Reshaping a minibinder against a Stenotrophomonas DUF4339 protein

The surface this binder covered on its target, a DUF4339 domain-containing protein from Stenotrophomonas, was a patch of strands bearing aromatic side chains, bordered by loops of mostly small or polar residues. The binder, an 87-residue minibinder, laid two helices across it. Every structure and outcome here came from computation, and none from measurement.

Target sequence: MTQWYFHASAQADRIGPLDDPAARRYAQANPRALAWCQGMSGWTSIAEVPELQSGAPGMPHTPPPV

Starting design: SRKQRFKNRIRENVALTEAFVRQTLAKDDPDEIRVAISLVKNIRAYVRRAVREKPGISEREKRRFRRRMIRRINRALRRLRRALAAH

The two are predicted to dock like this:
């Protein structure tokens, strides 16, 4: 089970852990936040994380490119 | 510039990691501390690789920038390890 974390900025509270459906809902509402889950290289823009896009299937864990 | 945007992306990642660590330490939960240790180690590997592979930056500038970023990351990691050891 993937556990997602988000930060809108270094000044904002940590969001998470969230499961995939909750993470997708959060990402839709907060598209400027950065996301991380286990296996990812670093904090990544939501636009660059295919697993967080609307309609994405339950995901194999694939890090985005750097 | 492309070089400045690259450095800013790295700086942002380190700053978010430091914020995550501060909030994790405030909760003092060993399971969350272990998650944070994993994040910090991933960020450290990412910074080392990204700086090493970035074209268009001199080796001296890479070394200076990498040293600054890694110092912050290692400080965060030491705080987490110390907190975990206290459990």
């Amino acid at each position: 089970m993937t556990q997602w974390y988000f930060h809108a900025s270094a000044q904002a509270d940590r969001i998470g852990p969230l499961d995939d459906p909750a993470a997708r809902r959060y990402a839709q509402a907060n598209p400027r936040a950065l996301a991380w889950c286990q296996g990812m290289s670093g904090w990544t823009s939501i636009a660059e994380v295919p697993e967080l896009q609307s309609g994405a299937p339950g995901m194999p864990h694939t890090p985005p490119p750097v | 510039s492309r070089k400045q945007r690259f450095k800013n992306r790295i700086r942002e990642n380190v700053a978010l990691t430091e914020a995550f660590v501060r909030q994790t330490l405030a909760k003092d939960d060993p399971d969350e501390i272990r998650v944070a240790i994993s994040l910090v180690k991933n960020i450290r590997a990412y910074v080392r690789r990204a700086v090493r592979e970035k074209p268009g930056i001199s080796e001296r500038e890479k070394r200076r920038f990498r040293r600054r970023m890694i110092r912050r990351i290692n400080r965060a990691l030491r705080r987490l390890r110390r907190a975990l050891a206290a459990h």

The binder's first helix ran past the target's Trp43 and His7 toward Arg14, while its second covered Tyr5, Trp36 and the loop from Gln38 to Trp43. At each step a script altered the best design so far, and changes were kept only if predicted binding improved.

The first step was A19R, and predicted binding to the target got much worse. The binder's Ala19, on the first helix, had rested against the target's Ala10. A long, charged arginine may not fit so close to that loop, though the variant could not be placed reliably enough to tell.

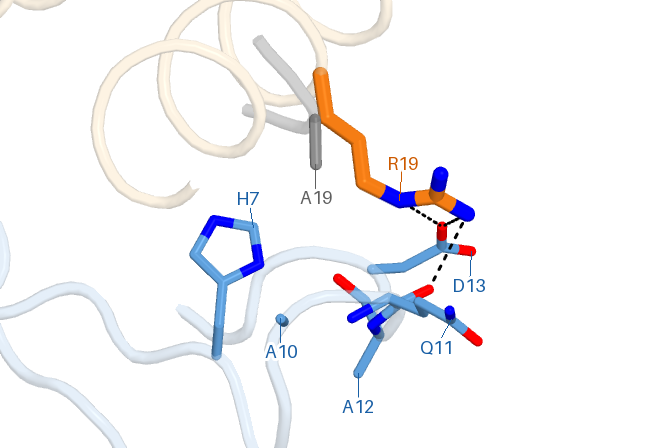
A19R near the target's His7, Ala10 and Asp13, with the old side chain gray, the new one orange and target residues blue. In every panel, a dashed line is a polar contact in that particular model; some don't hold up in repeat predictions, and the text doesn't count them.

Between the starting design and the E12Q/L39R variant, the better predicted binder was the starting design. The binder's Glu12 had touched the target's Leu34, and Leu39, on the second helix, had lain against the target's Trp36 and Trp43. Burying a charge there could be costly, but the variant's position was uncertain and neither change was tried alone.

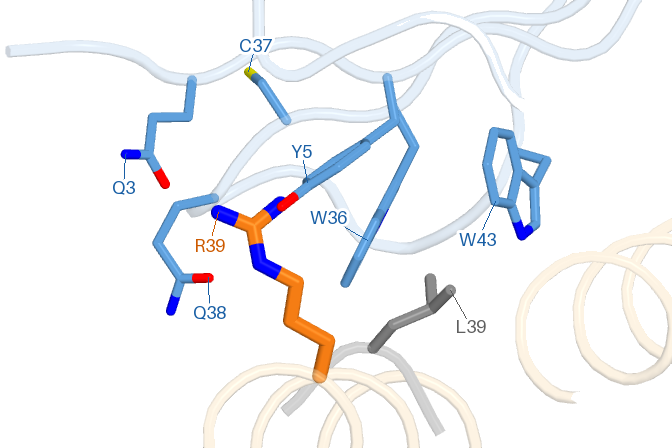
L39R beside the target's Tyr5, Trp36 and Trp43.

Grafting N13W onto the starting design greatly loosened its modelled grip. Asn13, on the binder's first helix, had leaned on the target's Trp43 and hydrogen-bonded to its backbone. No dependable complex emerged with tryptophan, whose bulky ring probably could not reproduce that polar contact.

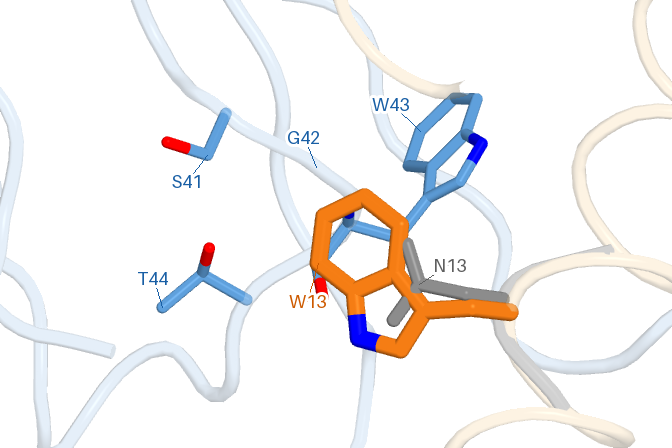
N13W laid onto the earlier design's pose, near the target's Gly42 and Trp43.

Introducing L16W sharply lowered the predicted affinity and left the binding position unresolved. The binder's Leu16 had reached from the first helix in among the target's His7, Ser9, Ala10, Leu34 and Trp43. A site so enclosed plausibly had too little room for tryptophan.

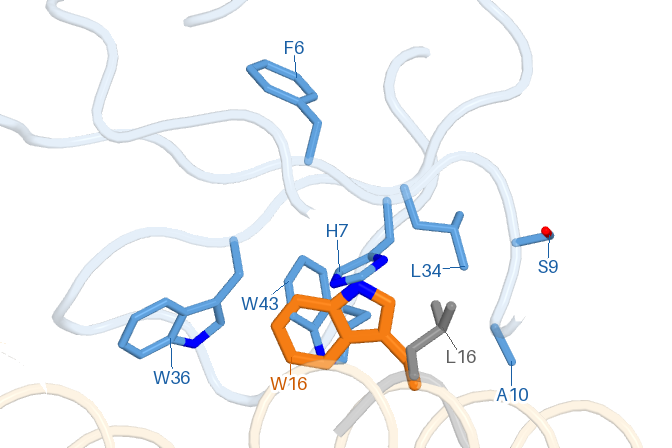
L16W overlaid on the earlier pose, among the target's His7, Leu34 and Trp43.

Taken as a whole, the F20V/L39V variant was expected to bind far less tightly than the starting design. The binder's Phe20 had nestled against the target's Tyr5, His7, Arg14 and Trp43, and Leu39 against both tryptophans of the patch. Two short valines would likely leave gaps over these rings, although there was no trustworthy complex to inspect.

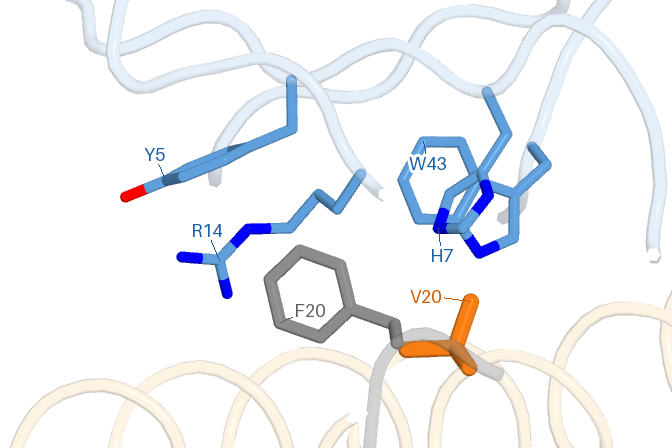
F20V facing the target's Tyr5, His7, Arg14 and Trp43.

When it came to A15Y, computed binding got worse. Ala15, on the binder's first helix, had only grazed the target's Ala10, and tyrosine made fuller contact. However, the binder's Leu16 lost touch with the target's Ser9, and Ala19 with Ala10, suggesting that the ring gained its place at its neighbors' expense.

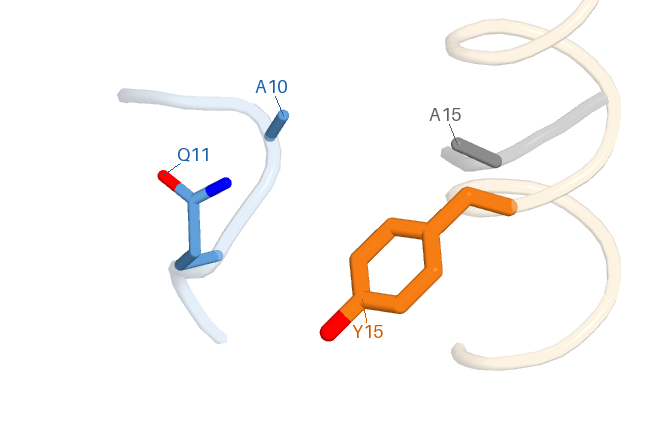
A15Y next to the target's Ala10 and Gln11.

Of the starting design and the L16N/V35E variant, the predictions favored the starting design by a wide margin. The binder gave up Leu16 in its enclosed site and Val35, on the second helix, against the target's Tyr5. The variant found no convincing placement, perhaps because polar side chains shed water reluctantly, but either change could have been responsible.

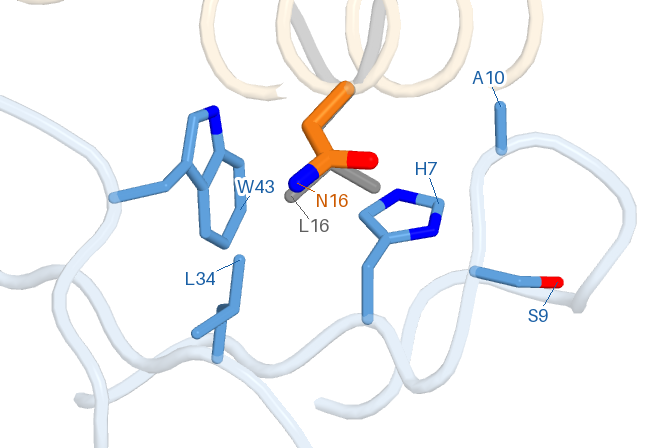
L16N superimposed on the earlier pose, with the target's His7, Leu34 and Trp43.

Grafting N13Q onto the starting design greatly improved its predicted grip, making this the best design so far. Like asparagine, the binder's Gln13 lay against the target's Trp43 and hydrogen-bonded to its backbone. Elsewhere, the binder's Thr24 gained a hydrogen bond to the target's Arg14, and Val35 reached the target's Trp36. The binder's Glu12 eased away from Leu34, and its Arg49 lost a hydrogen bond to the target's Ser41. Glutamine carries the same amide one carbon farther out, which may have let the helices settle differently while preserving the backbone bond.

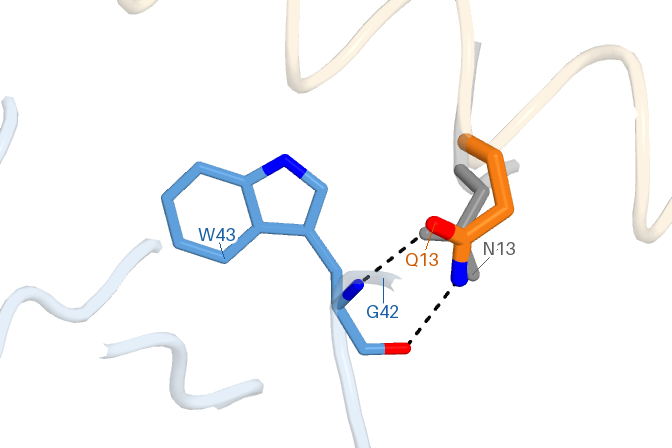
N13Q alongside the target's Gly42 and Trp43.

Introducing K27E into this Gln13 design lowered its computed affinity steeply. Lys27, on the binder's first helix, had sat near the target's Arg14, positive beside positive, so an acid might have seemed a natural fit. Yet the variant had no reliable docked position, and the contacts did not explain why.

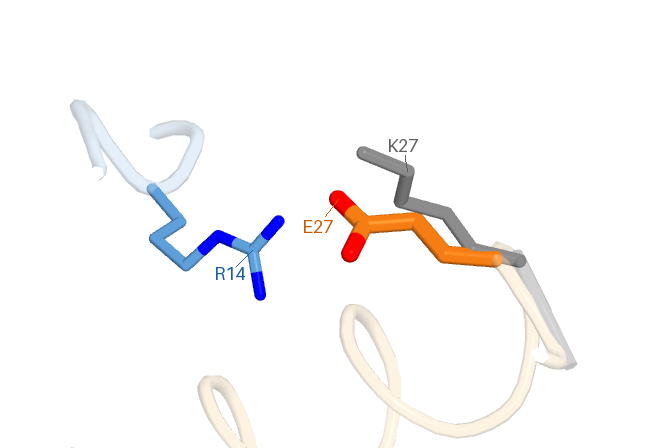
K27E laid onto the earlier pose, near the target's Arg14.

Taken alone, F20H was predicted to make binding far weaker than in the best design so far. The binder's His20 met the same target residues as Phe20 had in that design: Tyr5, Arg14 and Trp43. The difference may therefore lie in chemistry, with a smaller, more polar ring giving poorer hydrophobic cover.

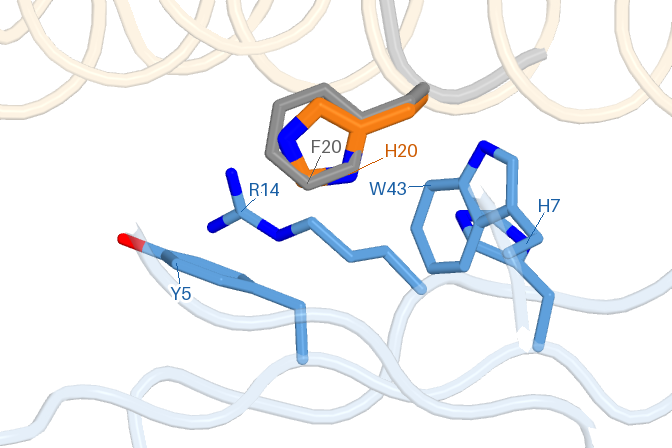
F20H among the target's Tyr5, His7, Arg14 and Trp43.

As for A15Y, now tried alongside Gln13, modelled binding got much worse. The binder's tyrosine merely brushed the target's Ala10 and Gln11, while Leu16 again lost contact with the target's Ser9. That repeated loss suggested that a large ring here disturbed the fit against the loop.

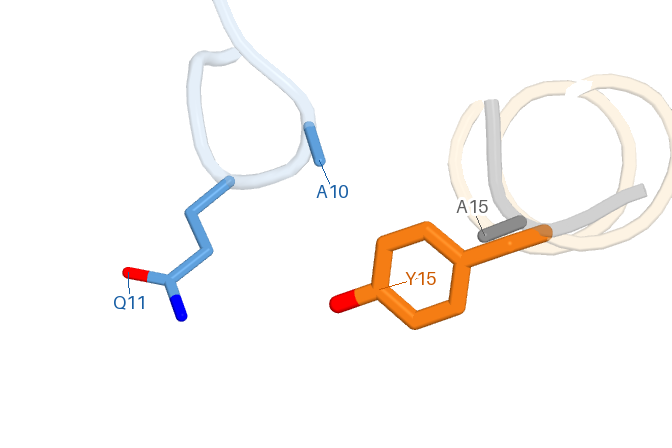
A15Y with the target's loop residues Ala10 and Gln11.

Between the best design so far and its E12K variant, the former was the better predicted binder. Lys12 pressed against the target's Leu34, which Glu12 had only skimmed, and the binder's Phe20 regained the target's His7. These added contacts did not account for the decline, though reversing a charge on an already very positive binder might have contributed.

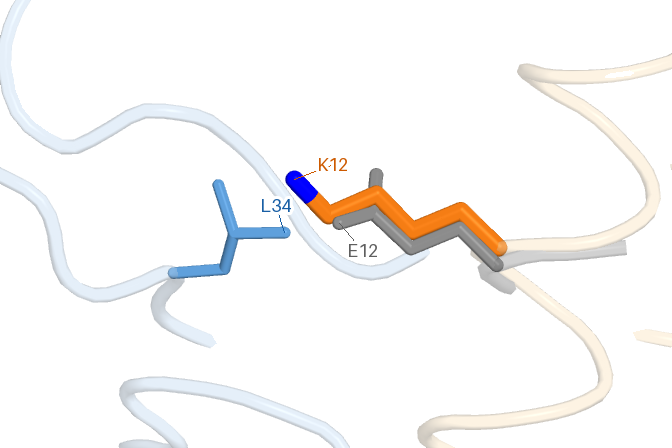
E12K beside the target's Leu34.

Grafting T24E/E32W onto the best design so far severely loosened its predicted grip. Both binder positions had held the target's Arg14, Thr24 by a hydrogen bond from the first helix and Glu32 by a salt bridge from the second. Tryptophan cannot form that bridge, and the new glutamate may not have compensated, but no clear arrangement emerged and the two effects could not be separated.

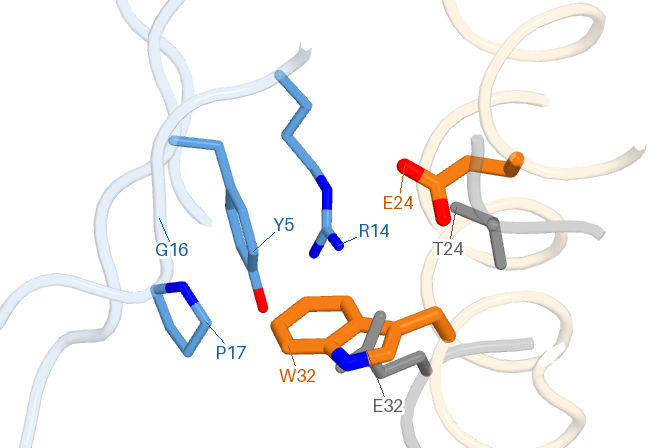
T24E/E32W around the target's Tyr5, Arg14 and Pro17.

Introducing L39V by itself cut the expected affinity heavily and left the binder's placement in doubt. Its Leu39 had spanned the target's Trp36 and Trp43. Valine is also hydrophobic but is shorter and less comfortable in a helix, so greasiness alone seemed insufficient here.

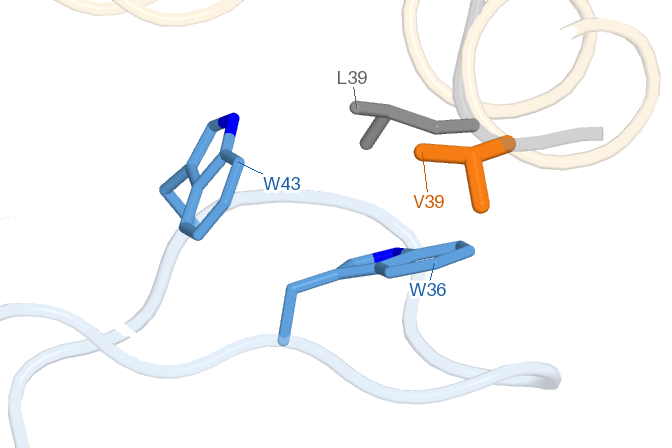
L39V overlaid on the earlier pose, by the target's Trp36 and Trp43.

On its own, F20W was expected to leave the binder holding far less tightly. Its Phe20 had fitted against the target's Tyr5, Arg14 and Trp43, whereas tryptophan yielded no credible complex. Together with the histidine result, this suggested that the site was sensitive to the size and character of the ring.

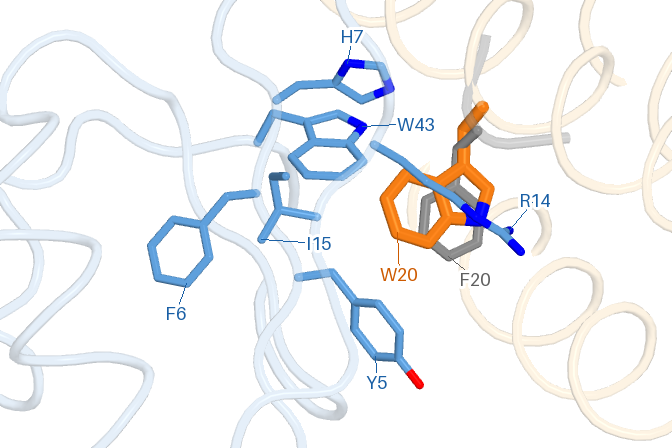
F20W near the target's Tyr5, His7, Arg14 and Trp43.

When it came to R49Y, predicted binding got much worse. Arg49, on the binder's second helix, had made only glancing contact with the target's Ser41 in the best design so far. So light a touch did not explain why the tyrosine variant could no longer be positioned with any certainty.

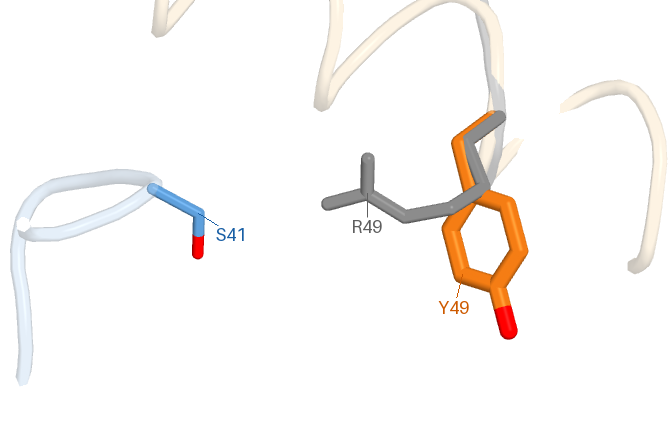
R49Y superimposed on the earlier pose, near the target's Ser41.

Of the best design so far and the Q23Y/V35F variant, the former was by far the stronger computed binder. The binder's Gln23 had lain along the target's Asp13 and Arg14, hydrogen-bonding to the latter's backbone, while Val35 touched the target's Tyr5 and Trp36. The new rings may have broken that bond or crowded the strands, but the modelled complex was too uncertain to say.

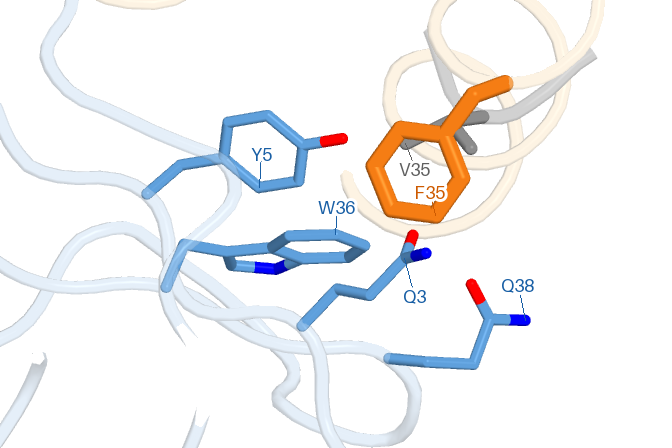
V35F facing the target's Tyr5, Trp36 and Gln38.

Grafting N42S/I43V onto the best design so far improved its modelled grip, and both second-helix changes were kept. The binder's Ser42 stayed against the target's Ser41 but gave up the hydrogen bond Asn42 had made to the backbone of the target's Met40. Where Ile43 had touched the target's Gly42, Val43 formed a backbone-to-backbone hydrogen bond with Ser41. The binder's Phe20 also regained His7. Smaller side chains may have let helix and loop sit closer, though neither change could be credited alone.

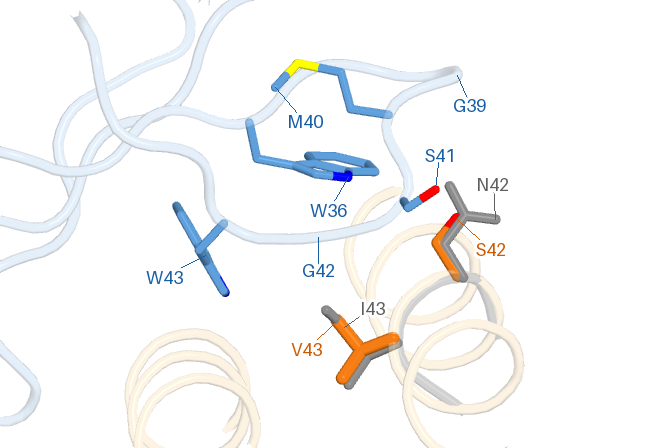
N42S/I43V along the target's Met40, Ser41 and Gly42.

Introducing L16F/L39M into that design lowered its predicted affinity. The binder's Phe16 kept all of leucine's partners and added the target's Ala8, while Met39 still covered Trp36 and Trp43. However, the binder's Thr24 lost its hydrogen bond to the target's Arg14, so the pair may have nudged the helices out of their earlier fit.

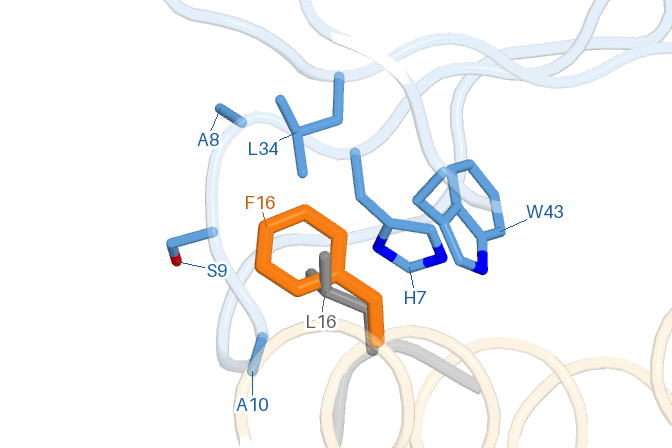
L16F among the target's His7, Ala8, Leu34 and Trp43.

The best design overall carried N13Q/N42S/I43V and was predicted to bind far better than the start, with a confidently modelled interface.

Final design: SRKQRFKNRIREQVALTEAFVRQTLAKDDPDEIRVAISLVKSVRAYVRRAVREKPGISEREKRRFRRRMIRRINRALRRLRRALAAH

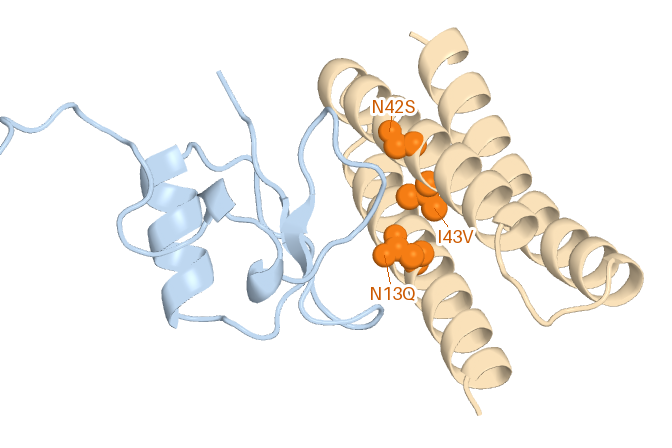
The whole final complex, with the target pale blue, the binder pale orange and the side chains changed by N13Q/N42S/I43V as orange spheres.

Against this target, the predictions favored a closely sized hydrophobic core around its Trp43: leucine at binder position 16, phenylalanine at 20 and leucine at 39, with Val35 covering the target's Tyr5 and Trp36. Every variant that altered these positions fared worse, though several carried a second change. Beside the target's Ala10, alanine was preferred to tyrosine at binder position 15 and to arginine at 19.

Around that core, the favored design used polar side chains. The binder's Gln13 and Gln23 bonded to the target's backbone, Thr17 to its Trp43, Ser38 to its Gln38 and Arg49 to its Ser41, while Thr24 and Glu32 held its Arg14. The smaller pair of Ser42 and Val43 suited the target's loop around Ser41. The predictions argued against adding bulky rings at the interface, putting polar groups in the core, shortening Leu39, or reversing the charges at binder positions 12 and 27.